# A helical minibinder against a Comamonas HK97 gp10 family phage protein

An arginine in a loop stood out from the otherwise largely helical site on this target, an HK97 gp10 family phage protein from Comamonas. Both helices of the 71-residue starting binder reached it. The complexes were computer models, and every binding outcome was predicted from them, not measured.

Target sequence: MLKLDLDLKKVTQKLDGITKATQEAVRPAAQAGAQVLYERVRQEAPVSKAAHNFHIEGRVYGPFKPGSLRDSVYQVYAQGKSNNRKATYEVSFNHSEAPYGFMVLRGTSQLPANDFIGRAYDIASTAAAVVVKTRLENSIKKAK

Starting binder: EEAAEEANKAAAKELKKILKEYKKEVSKLAKKIKKEVKKGSKGAKSLAKKLKKLKKKLRKFENYVKSLASD

Co-folded model of the target and the binder:
Amino acid sequence: MLKLDLDLKKVTQKLDGITKATQEAVRPAAQAGAQVLYERVRQEAPVSKAAHNFHIEGRVYGPFKPGSLRDSVYQVYAQGKSNNRKATYEVSFNHSEAPYGFMVLRGTSQLPANDFIGRAYDIASTAAAVVVKTRLENSIKKAK
Amino acid sequence: EEAAEEANKAAAKELKKILKEYKKEVSKLAKKIKKEVKKGSKGAKSLAKKLKKLKKKLRKFENYVKSLASD
Repeated sequence: MLKLDLDLKKVTQKLDGITKATQEAVRPAAQAGAQVLYERVRQEAPVSKAAHNFHIEGRVYGPFKPGSLRDSVYQVYAQGKSNNRKATYEVSFNHSEAPYGFMVLRGTSQLPANDFIGRAYDIASTAAAVVVKTRLENSIKKAK
Repeated sequence: EEAAEEANKAAAKELKKILKEYKKEVSKLAKKIKKEVKKGSKGAKSLAKKLKKLKKKLRKFENYVKSLASD
């Protein structure tokens, strides 16, 4: 009886351990993948050589330092899209720090479109997926 | 988001392998505990209760693994 009780405890502890480790690994794995995309978006964001202004709906915004759009890029945990099974991180830019970012993305009559977010996704999405997969698999293997 | 879906499917595959191993261990323990209950061994009923709780936890984990694959 004592041996069976110990064997039951051992299996219970292993199950509890792997359950907890998997649930705890989802967010760090997603964050690691989001980091890959985040870094690529910053790399693809246009950086002017000098400060300049933007005209948005009759308003003039600026001057903006070189790199202000790149520096406004962020990643954030999307609580509303996340749960025990899924951790969602979003990569975007801060509209308050770089309100002209939409004009860069879509372009204007004076400025060609530059979809630096879409381009970064196209370049880095596979690498980001590999990072998420590898990180999660390693965490599960560690918890065996 | 598409990257997370592929990662969840890969994780579900690994967890399904682990789940199969744990199901086998639980099945072995269930057989041993059933034999001890039939013999009227002391404490066998208590172990059967603990086994029932473990089976419940295993079912919850299996459902979690399935939800990873379907997202």

That arginine, target R85, met binder N8, Y64, S67 and L68. Binder helix 1 crossed the target's C-terminal helix, then ran with helix 2 along the target's N-terminal helix. All mutations were in the binder.

## Helix 2 and the R85 loop

The first mutant was E6A+A44G+L54R. E6 and A44 had grazed target A129 and M1, respectively, while L54 lay against target V11 and T12. It ranked lower than the start and could not be placed reliably. Arginine may have been a poor match for that largely nonpolar patch.

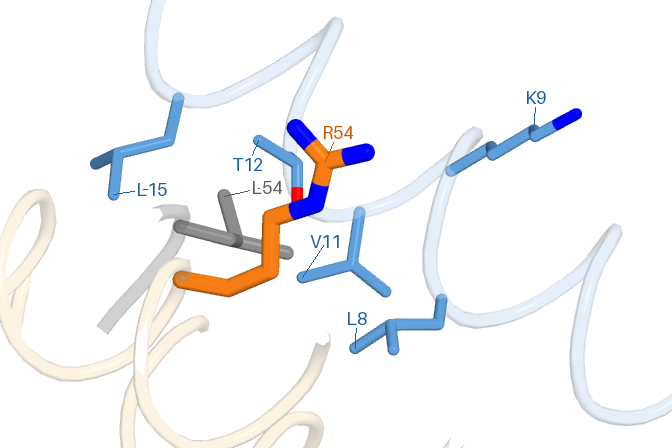
L54R beside target V11 and T12, with the old side chain gray, the new one orange and target residues blue. Throughout, dashed lines are the polar contacts of just the one model drawn; a bond that most other predictions lack is treated as absent in the text.

K32I+L58F+Y64A changed the partners of target L4 and L15, plus a tyrosine that touched target T22, Q23 and R85 and hydrogen-bonded to the N84 backbone. The mutant came out behind in the prediction, with no dependable pose. Losing the ring was one plausible cost.

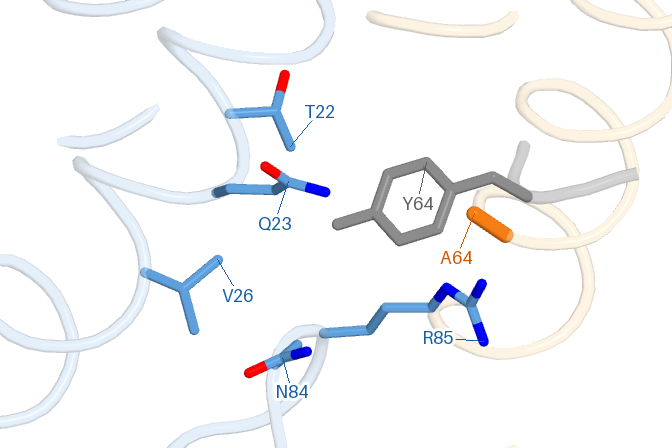
Y64A among target T22, Q23, N84 and R85.

In A10L+K32M+L68T, the original residues had rested on target K133, L4 and R85, respectively. This ranked lower too, and its placement was too uncertain to suggest why.

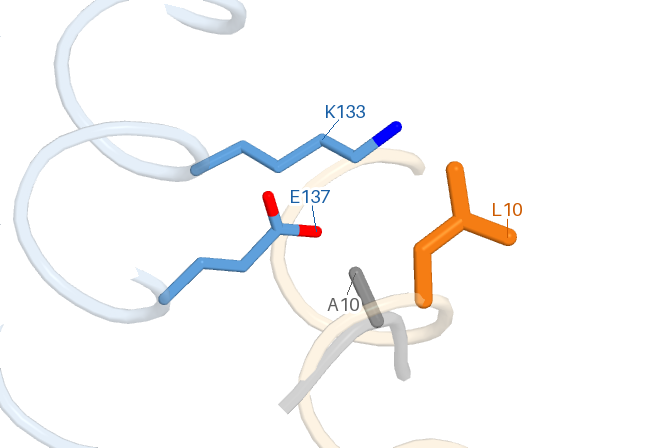
A10L, laid onto the earlier pose, near target K133 and E137.

E6N+Y64H+L68H put histidines at two positions touching target R85 and altered the glutamate near target A129. The modelled interface deteriorated. No trustworthy arrangement emerged, though histidine may have offered too little hydrophobic surface.

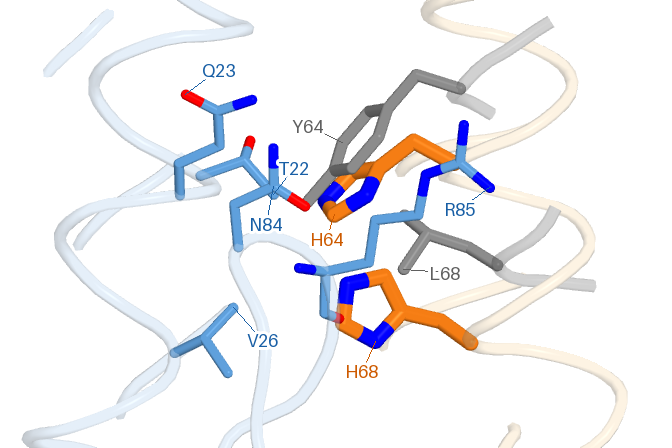
Y64H and L68H facing target T22, V26 and R85.

A3P+S67A+D71Q altered both ends of the starting binder. A3 had touched target A129, S67 had hydrogen-bonded to target R85, and D71 had skimmed target R85 and K86. It ranked far higher and became the working design. P3 nestled against target L37, S125, A128 and A129, while A67 stayed on the arginine without the hydrogen bond. Proline suits a helix's first turn and probably filled a shallow pocket, although its contribution was not isolated.

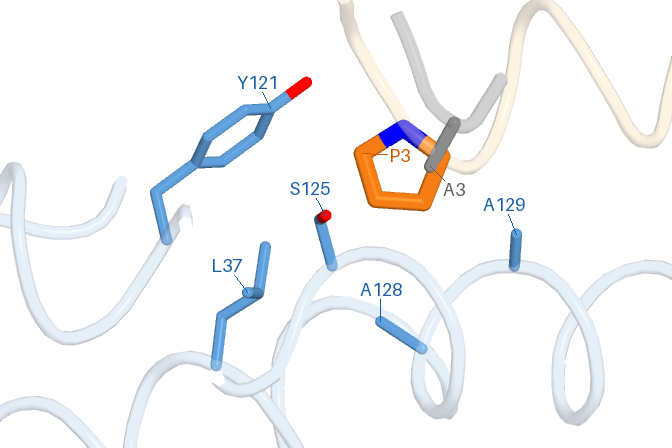
A3P among target L37, S125, A128 and A129.

## Along the target's N-terminal helix

A11W+L47W+F61L replaced the alanine on target L136, the leucine on target M1, L4, D5 and L8, and the phenylalanine on target L15, I18 and T19. It was predicted to diminish binding sharply. W11 added target T22 and I140, and W47 kept the same neighbours, but L61 hardly reached its partners. The missing phenyl ring was a likely cause, and crowding at position 11 another possibility.

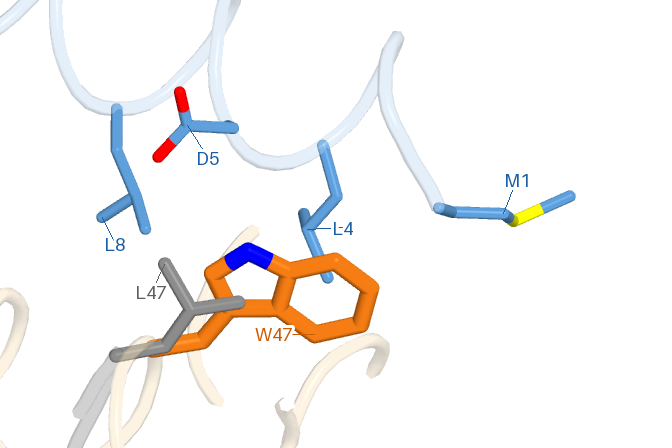
L47W beside target M1, L4, D5 and L8.

Next came L15T+L47F+L51R, at leucines that had contacted target I18 and I140, the target's N-terminus, and target L8, respectively. The prediction put it far behind. F47 preserved its contacts, but T15 lost target I18, R51 only brushed target L8, and P3 left most of its pocket. Polar groups probably disrupted a hydrophobic seam.

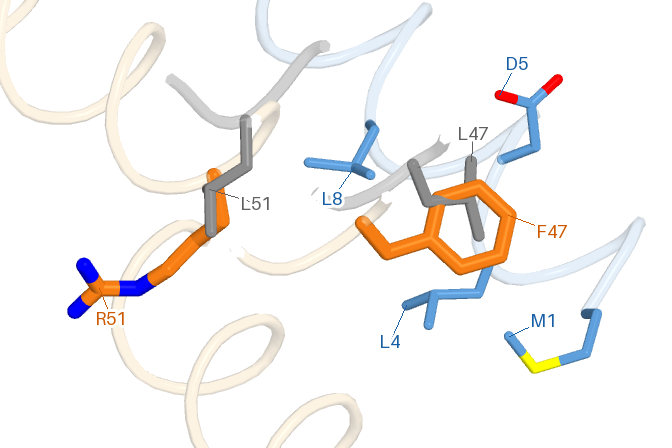
L47F and L51R near target M1, L4 and L8.

## The binder's ends and central face

P3I+Y64E+L68I changed the proline against target A129, the tyrosine at the target loop, and a leucine now only loosely touching target T22, V26 and R85. The mutant ranked below the working design. I3 moved to target V91 and I117, I68 met target V26, and E64 hydrogen-bonded to target Q23 but lacked the tyrosine's contacts with T22 and N84. The new contacts apparently did not repay the loss of two rings.

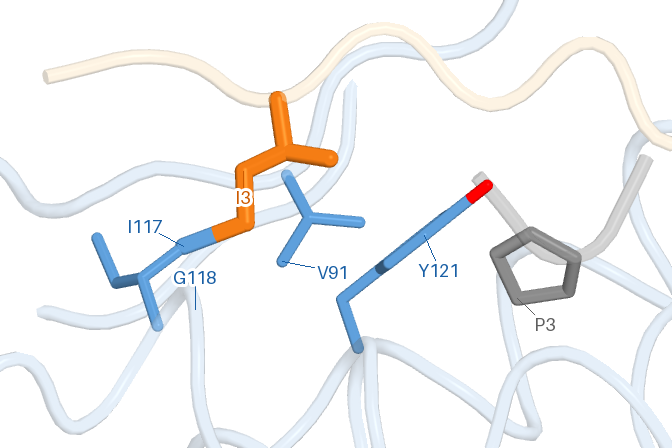
P3I near target V91 and I117, with the old binder laid onto the new pose.

Before A11Y+L29H+K57Y, A11 had touched target L136, L29 had covered target D7 and L8, and K57 had formed a salt bridge with target D16. The modelled interface deteriorated, even though Y11 hydrogen-bonded to target S139 and Y57 to target D16. The lost charge pair, a more polar residue 29 or bulk at position 11 could each have contributed.

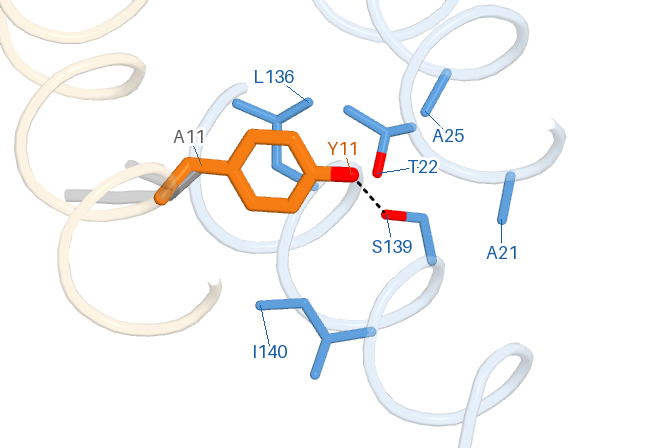
A11Y between target T22, L136, S139 and I140.

P3Y+Y64N+A67E replaced the pocket proline and two residues lying on target R85. This combination came out behind in the prediction. The binder shifted, with Y3 on target I117 and Y121 and E67 salt-bridged to the arginine. Binder A7 and A10 both left target K133, suggesting that helix 1 was less well seated.

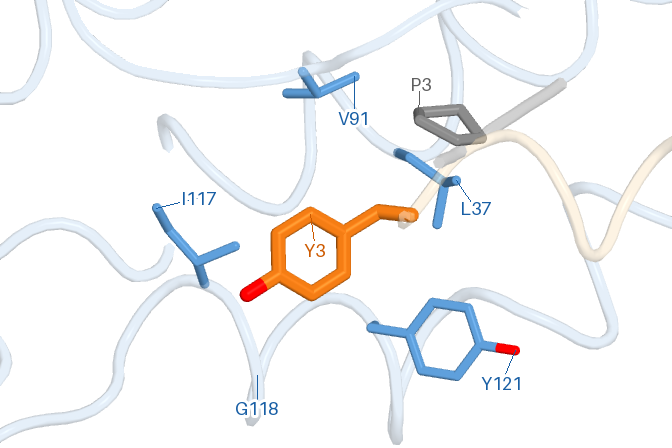
P3Y near target I117 and Y121, with the old binder laid onto the new pose.

In Y22L+S27K+A67S, Y22 had leaned on target K14 and L15, S27 had no consistent partner, and A67 had touched target R85. It ranked lower. L22 and S67 retained those neighbours and K27 found none, so the contacts offered little explanation.

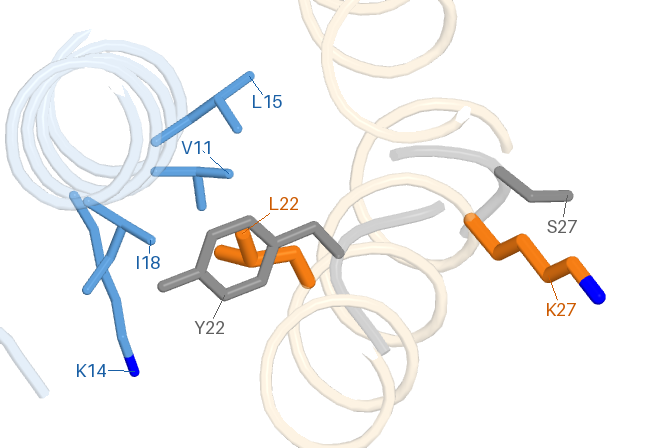
Y22L and S27K, shown with target K14 and L15.

L47V+F61L+L68R shrank the residues covering the target's N-terminus and its L15, I18 and T19 patch, and put a charge near target R85. A large loss of binding was predicted. V47 no longer reached target L4 or L8, L61 and R68 made only glancing contacts, and binder Y64 lost its hydrogen bond. The smaller side chains presumably left gaps.

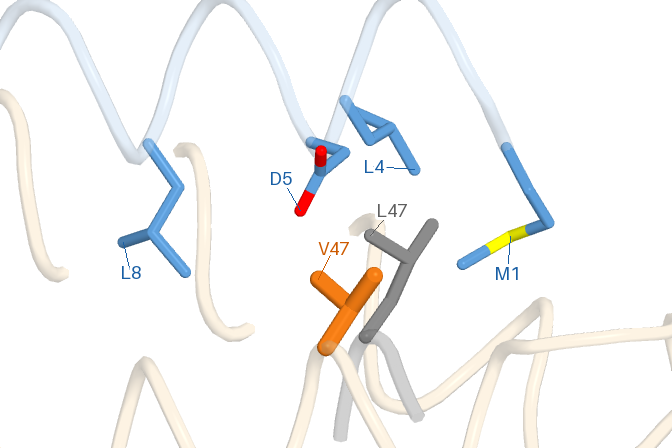
L47V beside target M1, L4, D5 and L8.

E2K+P3A+A67S reversed the charge of E2, which by then had no regular partner, and restored the starting residues facing target A129 and R85. The mutant fell behind in the prediction. All three new side chains only skimmed the target, consistent with P3, A67 or both having supplied the earlier gain.

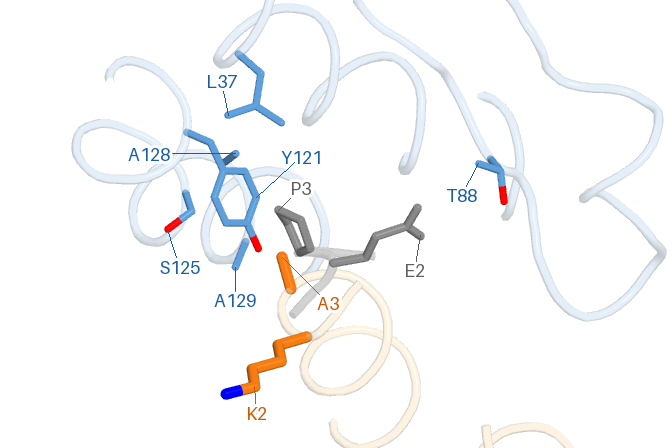
P3A and E2K near target Y121, S125 and A129.

## The target's C-terminal helix and neighbouring surfaces

E14L+E25D+L47W changed a glutamate with no lasting contact, another lying on target V11, and the leucine at the target's N-terminus. The modelled interface improved, and all three mutations were carried forward. L14 reached target E137, I140 and K141, W47 covered target M1, L4 and L8, and D25 drew back from V11. The added nonpolar contact at position 14 was a likely benefit. W47 had also appeared in a much poorer mutant, so its own effect remained uncertain.

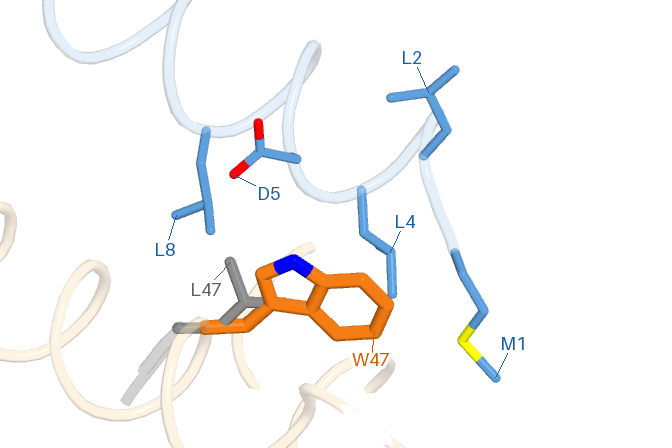
L47W among target M1, L2, L4 and L8.

A10S+Y64W+L68F replaced the alanine on target K133 and two residues contacting target R85. It was predicted to boost binding and became the working design. S10 hydrogen-bonded to target E137, W64 gave up the bond to target N84 but gained V26, and F68 reached target L136. Larger aromatics may have better filled the space between the target helices, though the serine could share the credit.

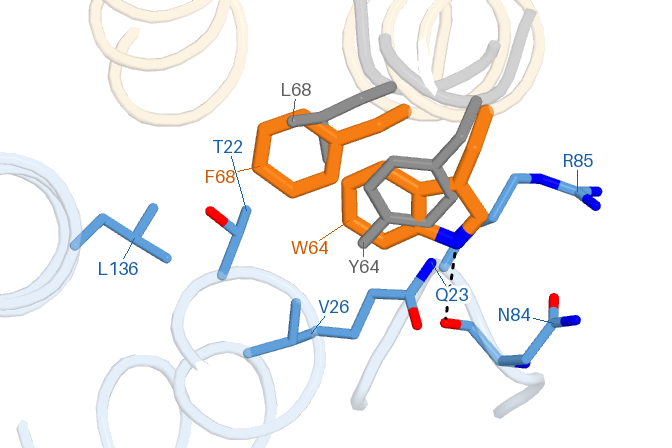
Y64W and L68F among target T22, V26, R85 and L136.

K50R+L54F+F61N altered the salt bridge to target D5, the leucine on target V11 and T12, and the ring on target I18, T19 and T22. It ranked far lower. R50 kept the bridge, F54 added target L15, and N61 hydrogen-bonded to target T19 but lost I18 and T22. As with leucine, removing the ring at position 61 seemed costly.

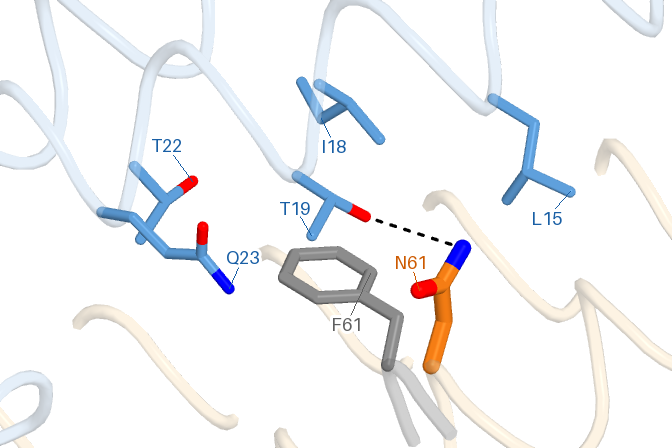
F61N facing target L15, I18, T19 and T22.

In E1L+A7I+F68N, E1 had grazed target Y121, A7 had fitted against target V132 and K133, and F68 had touched target L136. The modelled interface deteriorated markedly. L1 lay loosely by target S92, I7 moved to target L136, and N68 hydrogen-bonded to the target R85 backbone. Extra bulk at position 7 or the lost aromatic contact may have been responsible.

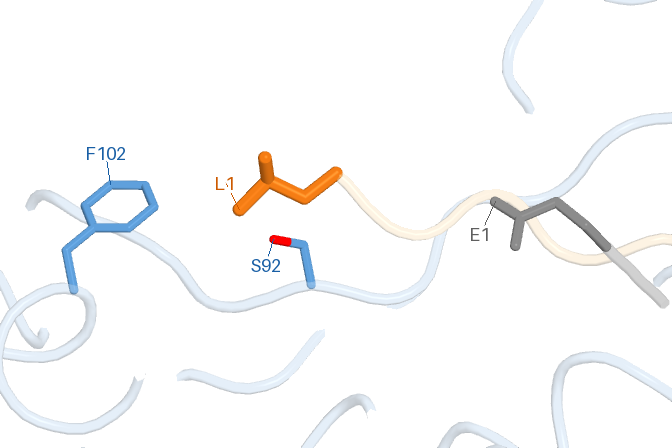
E1L near target S92 and F102, with the old binder laid onto the new pose.

## The whole interface

The best design carried A3P+A10S+E14L+E25D+L47W+Y64W+S67A+L68F+D71Q. It ranked far above the start, with a confidently predicted interface.

Final binder: EEPAEEANKSAAKLLKKILKEYKKDVSKLAKKIKKEVKKGSKGAKSWAKKLKKLKKKLRKFENWVKAFASQ

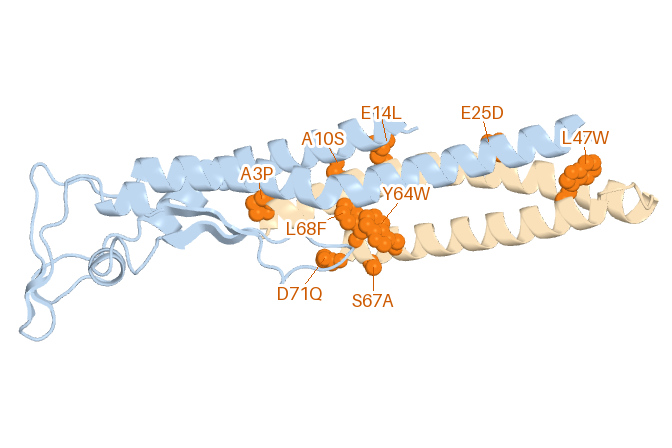
The final complex, with the target pale blue, the binder pale orange and side chains changed from the start as orange spheres.

The predictions favored a long hydrophobic face against the target's N-terminal helix, built from binder L15, I18, Y22, L29, W47, L51, L54, L58 and F61. At its edge, binder K50 and K57 paired with target D5 and D16. Along the target's C-terminal helix, they favored proline at binder position 3, small residues at 7, 10 and 11, and leucine at 14. Around target R85 and L136, the preferred set was binder W64, A67 and F68.

Because mutations came in groups, these single-position preferences remained inferences. The changes to avoid, as modelled, were removing the ring at binder position 61 or 64, shrinking 47, enlarging 7 or 11, and putting polar or charged side chains into the hydrophobic face, even where they gained a hydrogen bond.